User: What is the target, and where does the binder sit on it?

Expert: It is a SIMPL domain-containing protein from Flavobacteriaceae, possibly a single domain of it. The site combines a helical surface with neighbouring strands and loops. All structures and binding effects here are computed, so they are plausible estimates rather than measurements.

User: The target sequence is: MRKILNGNWQQKNNFGTVVDFGTSVNQNIKKMKNLVIVLFMAIATTMGAQNQLQNTISVGGEGKVMVKPDEAALSIGVETNNPDAKVAKSENDAIMAKMIAFLKKSGIDAKDYKTERVNLYQRQDYQTKEKYYQAGQSIQIQIKDLSKYEMIMAGLIDAGANQINGVQFKSSEIEKYESEARKKAVQNAQKKAADYAQALGQSVGTAIVVSENSTQAVFPRVYQMKAAAYAESASAADETLAEGEIEITANINITFQLK

The starting design, a 78-residue minibinder, is: DFSMLYKVMIAYKEVDDDDKEIQKMALKLLAKLIYYQFLQQNPNAKEEAEKLEKIIINDMTSLYKKMKKKIKEKEKKQ

Folding the sequences together gives this model.
Amino acid sequence: MRKILNGNWQQKNNFGTVVDFGTSVNQNIKKMKNLVIVLFMAIATTMGAQNQLQNTISVGGEGKVMVKPDEAALSIGVETNNPDAKVAKSENDAIMAKMIAFLKKSGIDAKDYKTERVNLYQRQDYQTKEKYYQAGQSIQIQIKDLSKYEMIMAGLIDAGANQINGVQFKSSEIEKYESEARKKAVQNAQKKAADYAQALGQSVGTAIVVSENSTQAVFPRVYQMKAAAYAESASAADETLAEGEIEITANINITFQLK
Amino acid sequence: DFSMLYKVMIAYKEVDDDDKEIQKMALKLLAKLIYYQFLQQNPNAKEEAEKLEKIIINDMTSLYKKMKKKIKEKEKKQ
């Protein structure tokens, strides 16, 4: 074993003759002793930590759960046009009132819908050059029972809704599906660890560390298509018309003790 | 089947934009198509998707017939 430090050791061991013999030698010896004790304690702590390390195996685990949506959030609009701005707005207000009356009749709680501001703009028809006013308003609606989706949409449209601005499908039990995905991720990691341990002639012990990497939902999207056949226009209108939760994926990493 | 949807889209471009009955029918069909596309992406919703598909086909057929009638009536009056 070659020691560059051996040359340094010889220098430390040999230069006591150059230093002041009385007080300085005693003070330097005390400082070196204290330094050696601190270094020895640091080395022992490091060696103790290494000696406490156990045989381990680290594996990734993935769990996937299919979400069953049971709710929807709707963004539904009313757009009215008239040469008279007051008429455009009053027609818009009347339609929105009919829509709200329908929602109340349908048993949708008042807390589950909210109107947005009425916007009023002057427009010009680009073909005829005629000027008119456009009133626009949206309503946000939470459907807590997805089986009512078609009935609610039809009733809003019958009341005068003429814009579907967005639809989001949701699960009231998203946290349950996330929990299930995490449990499946753990089971997946346990199986992988068991495979490796058995191939080594060993077994899987206690989990030492569990690290959650991510939990992700897959949101399929439907893009808005103006006046065109959906099948013909796969090109990006980058506006998302609808989205929803279909799949939850949990990713973890687990370190197990090997036995 | 998407062939009927293509026929509907072509006829929809030809019908008058201010026909309120046709616009309501088209918007209701769109609402159903949105839900149908979502259901198709969920393997656990196959039965619901199949039920809705039958309704959509009937609605597309009815809408197509009504639009073709209105287009022919416009052509005769012209």

Does Y12Q, in the binder's first helix, improve predicted affinity?

Expert: Yes, predicted affinity improves greatly. Neither the tyrosine nor the smaller glutamine touches the target consistently, so contacts don't explain the gain. Y12Q is carried forward as the running best.

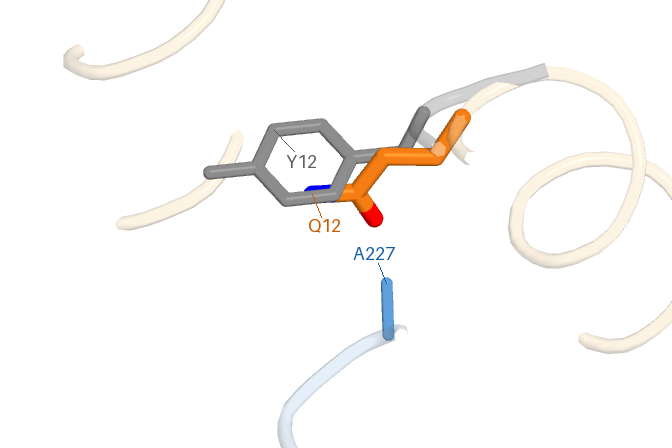
Y12Q with target A227, showing the old side chain in gray, the new one in orange and the target in blue. Each close-up shows one of several predicted models, with close polar atoms joined by dashes; the description keeps to bonds found in a majority of the models.

User: Would the L30Y/F38L variant, with both replacements in the second helix, lose grip?

Expert: No, its modelled grip stays about the same. Y30 keeps the leucine's contact with target I164, adds M225 and A237, and hydrogen-bonds to the backbone of Y223. The smaller L38 retains target P69, F169 and I246 but lets go of P220 and G244. The binder shifts, and gains and losses may cancel. Neither replacement is kept.

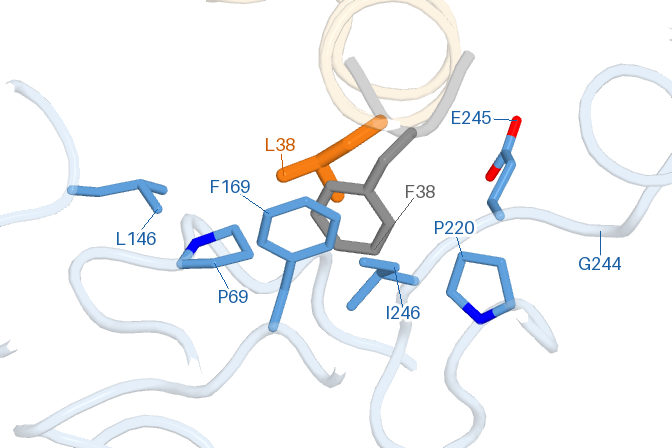
F38L with target P69, F169, P220, G244 and I246.

User: Should I expect Q41N to leave binding intact, or change it?

Expert: Expect it to stay intact. The shorter amide still rests on target P220 and adds a hydrogen bond to the backbone of R221, without evident benefit. Q41 stays.

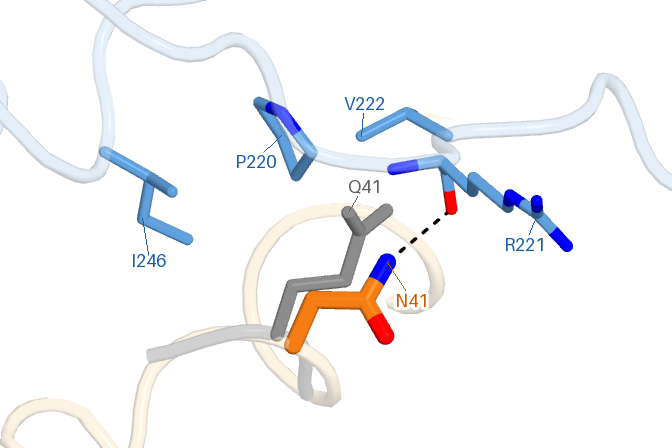
Q41N with target P220, R221, V222 and I246.

User: Does K24D improve or worsen binding?

Expert: It worsens predicted binding. Both side chains lie against target I157, but aspartate brings a negative charge near target D158, where lysine offers a positive one. Repulsion is a plausible cause, and K24 stays.

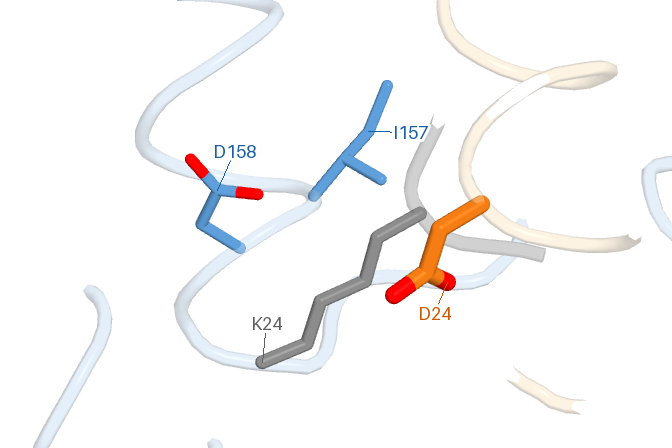
K24D with target I157 and D158.

User: Does M9N/F38S raise affinity?

Expert: No, computed affinity is steady. M9, in the first helix, only grazes target Y230, and asparagine has no lasting contact. Serine at 38 keeps only target F169, giving up P69, P220, G244 and I246, and the binder shifts. The contacts don't explain why so much lost packing costs so little. The running best is unchanged.

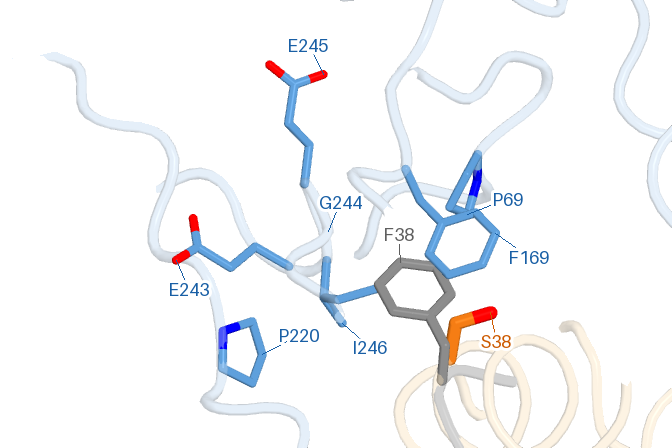
F38S with target P69, F169, P220, G244 and I246.

User: Would A31F, midway along the second helix, loosen the grip?

Expert: Yes, the predicted grip loosens drastically. A31 nestles against target M153 while its backbone hydrogen-bonds to Y149. With phenylalanine, no reliable bound arrangement emerges, probably because the ring cannot fit where binder and target approach so closely. A31 stays.

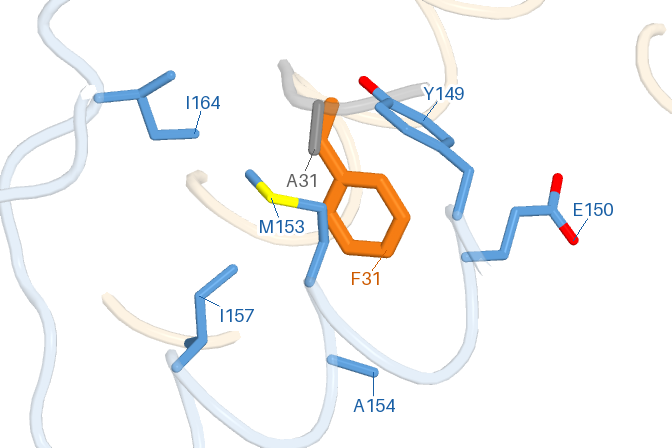
A31F with target Y149, M153, I157 and I164.

User: Would K32G/Q37M leave binding as it is?

Expert: No, it is predicted to change it greatly for the worse. In the running best, K32 lies against target E150 and Q37 against V222, but the variant has no dependable placement. Glycine removes a positive charge beside an acid and tends to weaken helices, which could matter, though the two replacements can't be separated. Both are dropped.

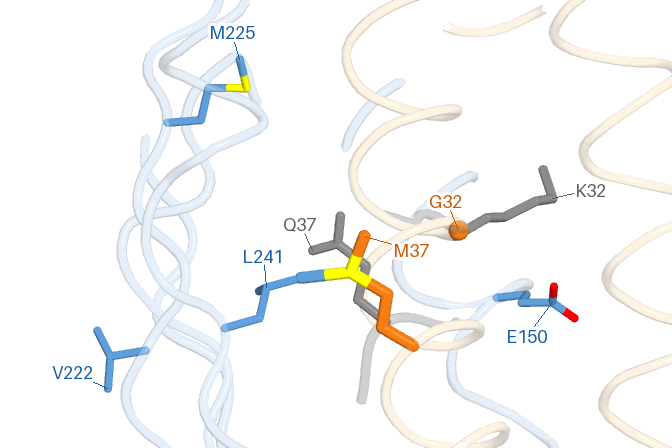
Q37M and K32G with target E150, V222, M225 and L241.

User: Is L30F better or worse for binding?

Expert: Neither; it looks neutral in the prediction. The ring trades leucine's contact with target I164 for M225 and L241. One hydrophobic contact seems to serve about as well as another here, and the replacement isn't adopted.

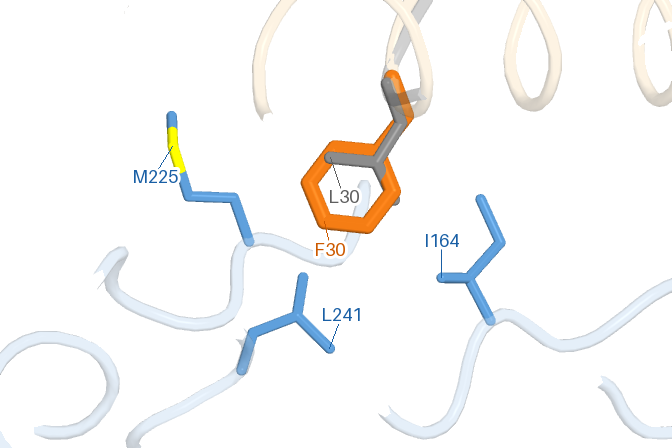
L30F with target I164, M225 and L241.

User: Does Q37K improve affinity?

Expert: No, predicted affinity holds level. Lysine loses glutamine's contact with target V222, while other contacts rearrange, including a new one between binder L30 and target Y230. Touching V222 from this position appears dispensable. Q37 remains.

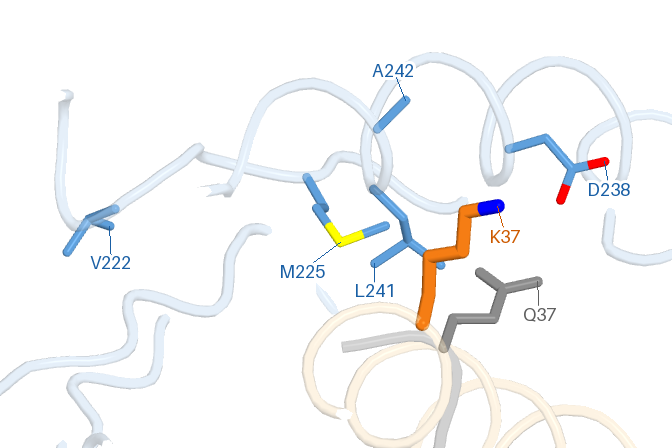
Q37K with target V222, M225, D238 and L241.

User: Would M9F/A31V lose grip on the target?

Expert: No, the computed grip is about the same. F9 merely brushes target Y230, as methionine does. V31 preserves the backbone hydrogen bond to target Y149 and the contact with M153, and also leans on Y149. Position 31 thus seems to have room for valine, though not phenylalanine. The pair isn't kept.

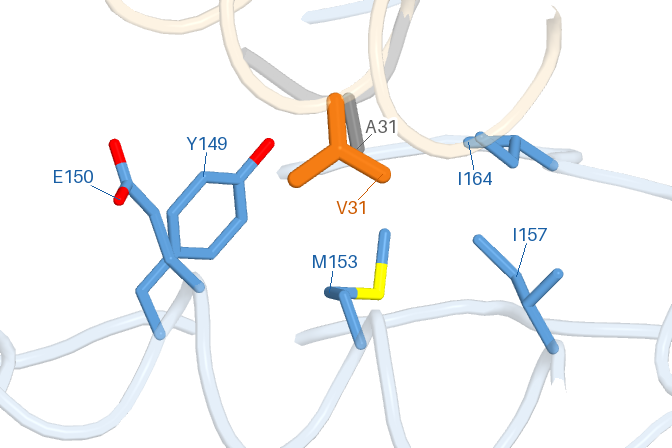
A31V with target Y149, M153 and I157.

User: Should N44Q, in the loop after the second helix, alter binding?

Expert: It should leave predicted binding intact. Either amide only skims target M66, and binder P43 loses its contact with that residue at no apparent cost. N44 stays.

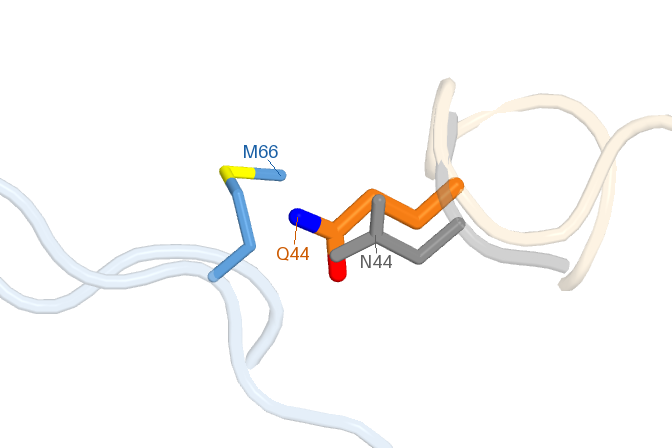
N44Q with target M66.

User: Does M9L/I34W help or hurt binding?

Expert: It hurts predicted binding. Leucine at 9 loses the faint contact with target Y230. I34, in the second helix, sits among hydrophobic target residues I164, V167, F169, V222 and L241. Tryptophan gives up F169 and V222, reaches A242, and the binder shifts, pulling its L30 off target I164 and its F38 off P220. Excess bulk at 34 is the likelier cause, although it isn't isolated. Both replacements are dropped.

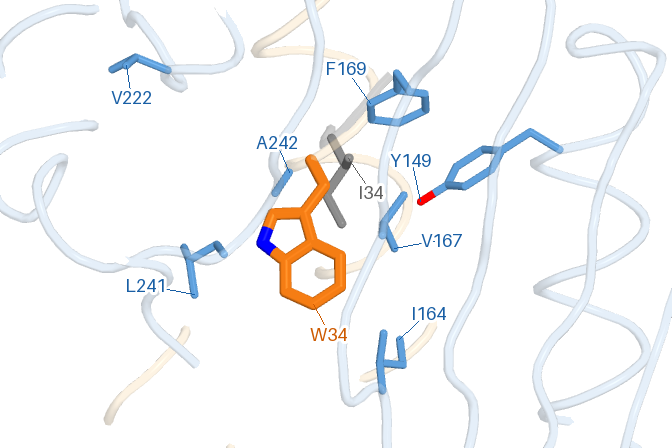
I34W with target I164, V167, F169, V222, L241 and A242.

User: Does V8I/L30K improve affinity?

Expert: Yes, predicted affinity improves. Neither valine nor isoleucine at 8, in the first helix, has a steady target contact. Lysine at 30 exchanges leucine's packing on target I164 for light touches on I164, Q224 and L241, and binder N42 loses its hydrogen bond to the backbone of target V67. These changes don't explain the gain, and neither replacement can take sole credit. Both join Y12Q in the running best.

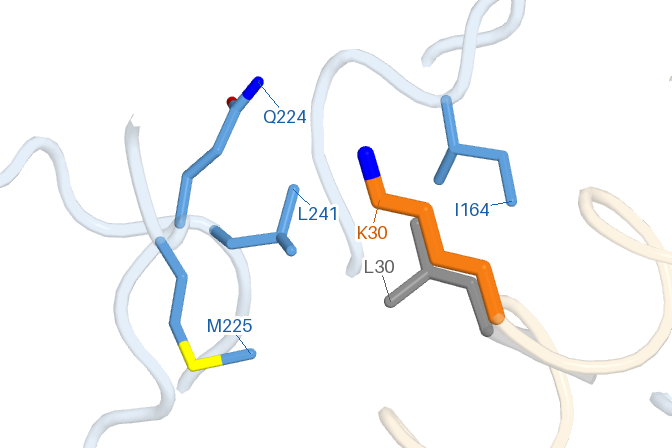
L30K with target I164, Q224, M225 and L241.

User: Would N42Q, in the loop, weaken the grip?

Expert: No, the modelled grip is essentially unchanged. Both amides rest on target I246. Binder Q41 loses the hydrogen bond it makes to the backbone of target R221 in the running best, again suggesting that this bond matters little. N42 stays.

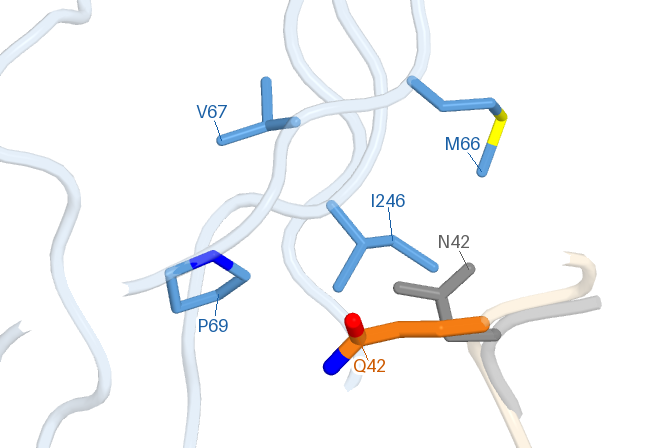
N42Q with target M66, V67, P69 and I246.

User: Should I expect F38L/L52K to preserve binding or change it?

Expert: Expect a change for the worse. L38 holds target P69 and F169 but loses P220, E243, G244 and I246. In the third helix, L52 grazes target E150, whereas lysine makes no lasting contact. The binder shifts, its K32 gaining a salt bridge with E150 and its Y35 leaving F169. Earlier variants with smaller residues at 38 come out neutral, so the lost ring alone is an uncertain explanation; L52K or the changed background may contribute. Neither replacement is kept.

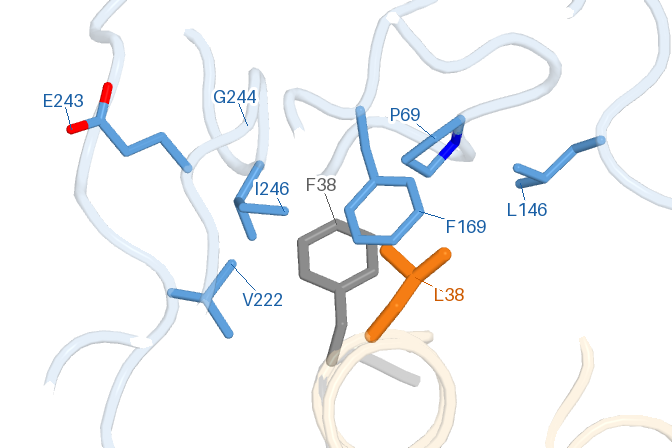
F38L with target P69, F169, E243, G244 and I246.

User: Does I34K improve or worsen binding?

Expert: It greatly worsens predicted binding. Lysine still lies against target I164, V167 and L241, and even adds a hydrogen bond to the backbone of T240. That probably cannot repay the cost of placing a charge among hydrophobic side chains. I34 stays.

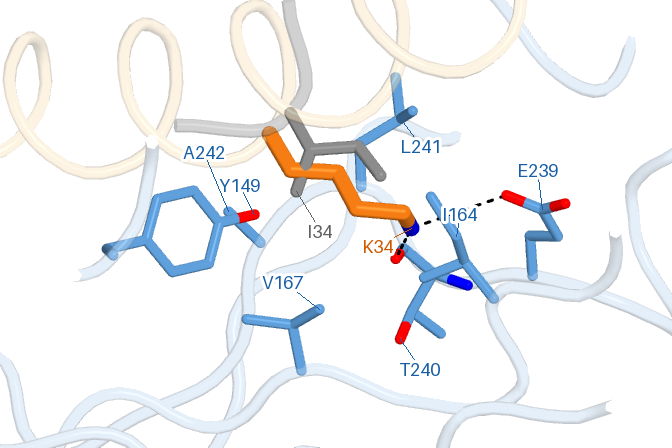
I34K with target I164, V167, T240 and L241.

User: Does I56L, in the third helix, increase affinity?

Expert: No, computed affinity is steady. Neither side chain has a consistent target contact, and the two are alike in size and chemistry. The running best stands.

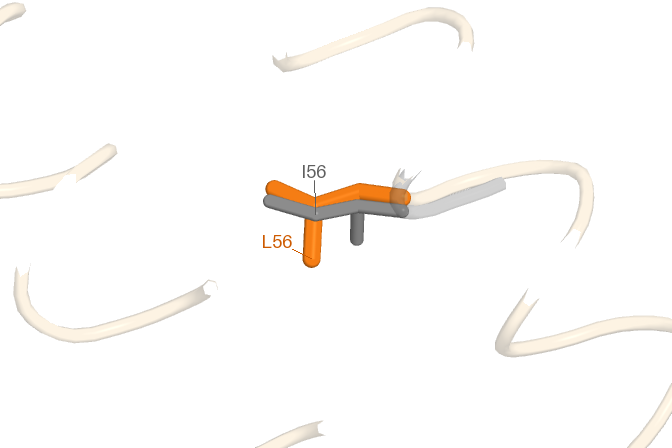
I56L, with no target residue close enough to be drawn.

User: Would L52M cost any grip?

Expert: No, the predicted grip stays about the same. The flexible methionine settles against target E150, which leucine only brushes, but a nonpolar contact with an acidic residue probably offers little. L52 stays.

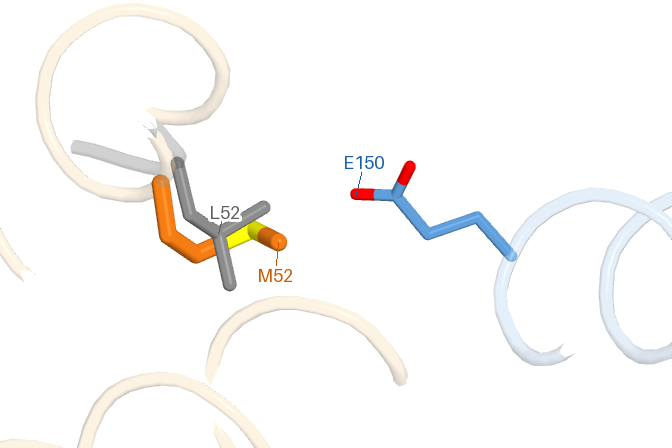
L52M with target E150.

User: Which design is best overall?

Expert: V8I/Y12Q/L30K, which is predicted to bind far better than the start and has a confidently modelled interface. Its sequence is: DFSMLYKIMIAQKEVDDDDKEIQKMALKLKAKLIYYQFLQQNPNAKEEAEKLEKIIINDMTSLYKKMKKKIKEKEKKQ

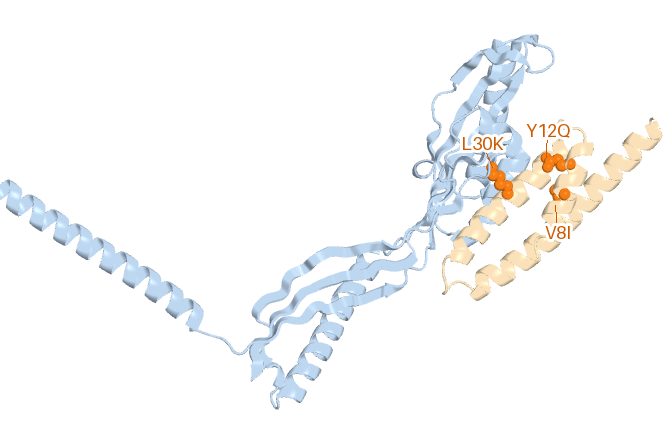
The final complex, with the target pale blue, the binder pale orange and the side chains that differ from the start as orange spheres.

User: What does this target want from a binder?

Expert: The predictions favor an interface carried by the binder's second helix. At its centre, they favor a small residue at 31, alanine or valine, against target Y149 and M153, and a medium-sized hydrophobic one at 34 against I164, V167 and L241. Binder L27 adds packing on target I157 and I164, and Y35 on L146, Y149 and F169, though no variant tests either. F38 spans the patch around target P69, F169 and I246, but the evidence that it needs a ring is mixed.

Binder lysines 24 and 28 suit the acidic target D158, with K28 forming a salt bridge, and K32 lies beside E150. Position 30 accepts varied side chains, while the replacements at 41, 42 and 44 make little difference. Glutamine at 12 and the pairing of I8 with K30 are favored for reasons the contacts leave open.

The predictions argue against a large ring at 31, a charge at 34, an acid at 24 and, less certainly, tryptophan at 34 or glycine at 32.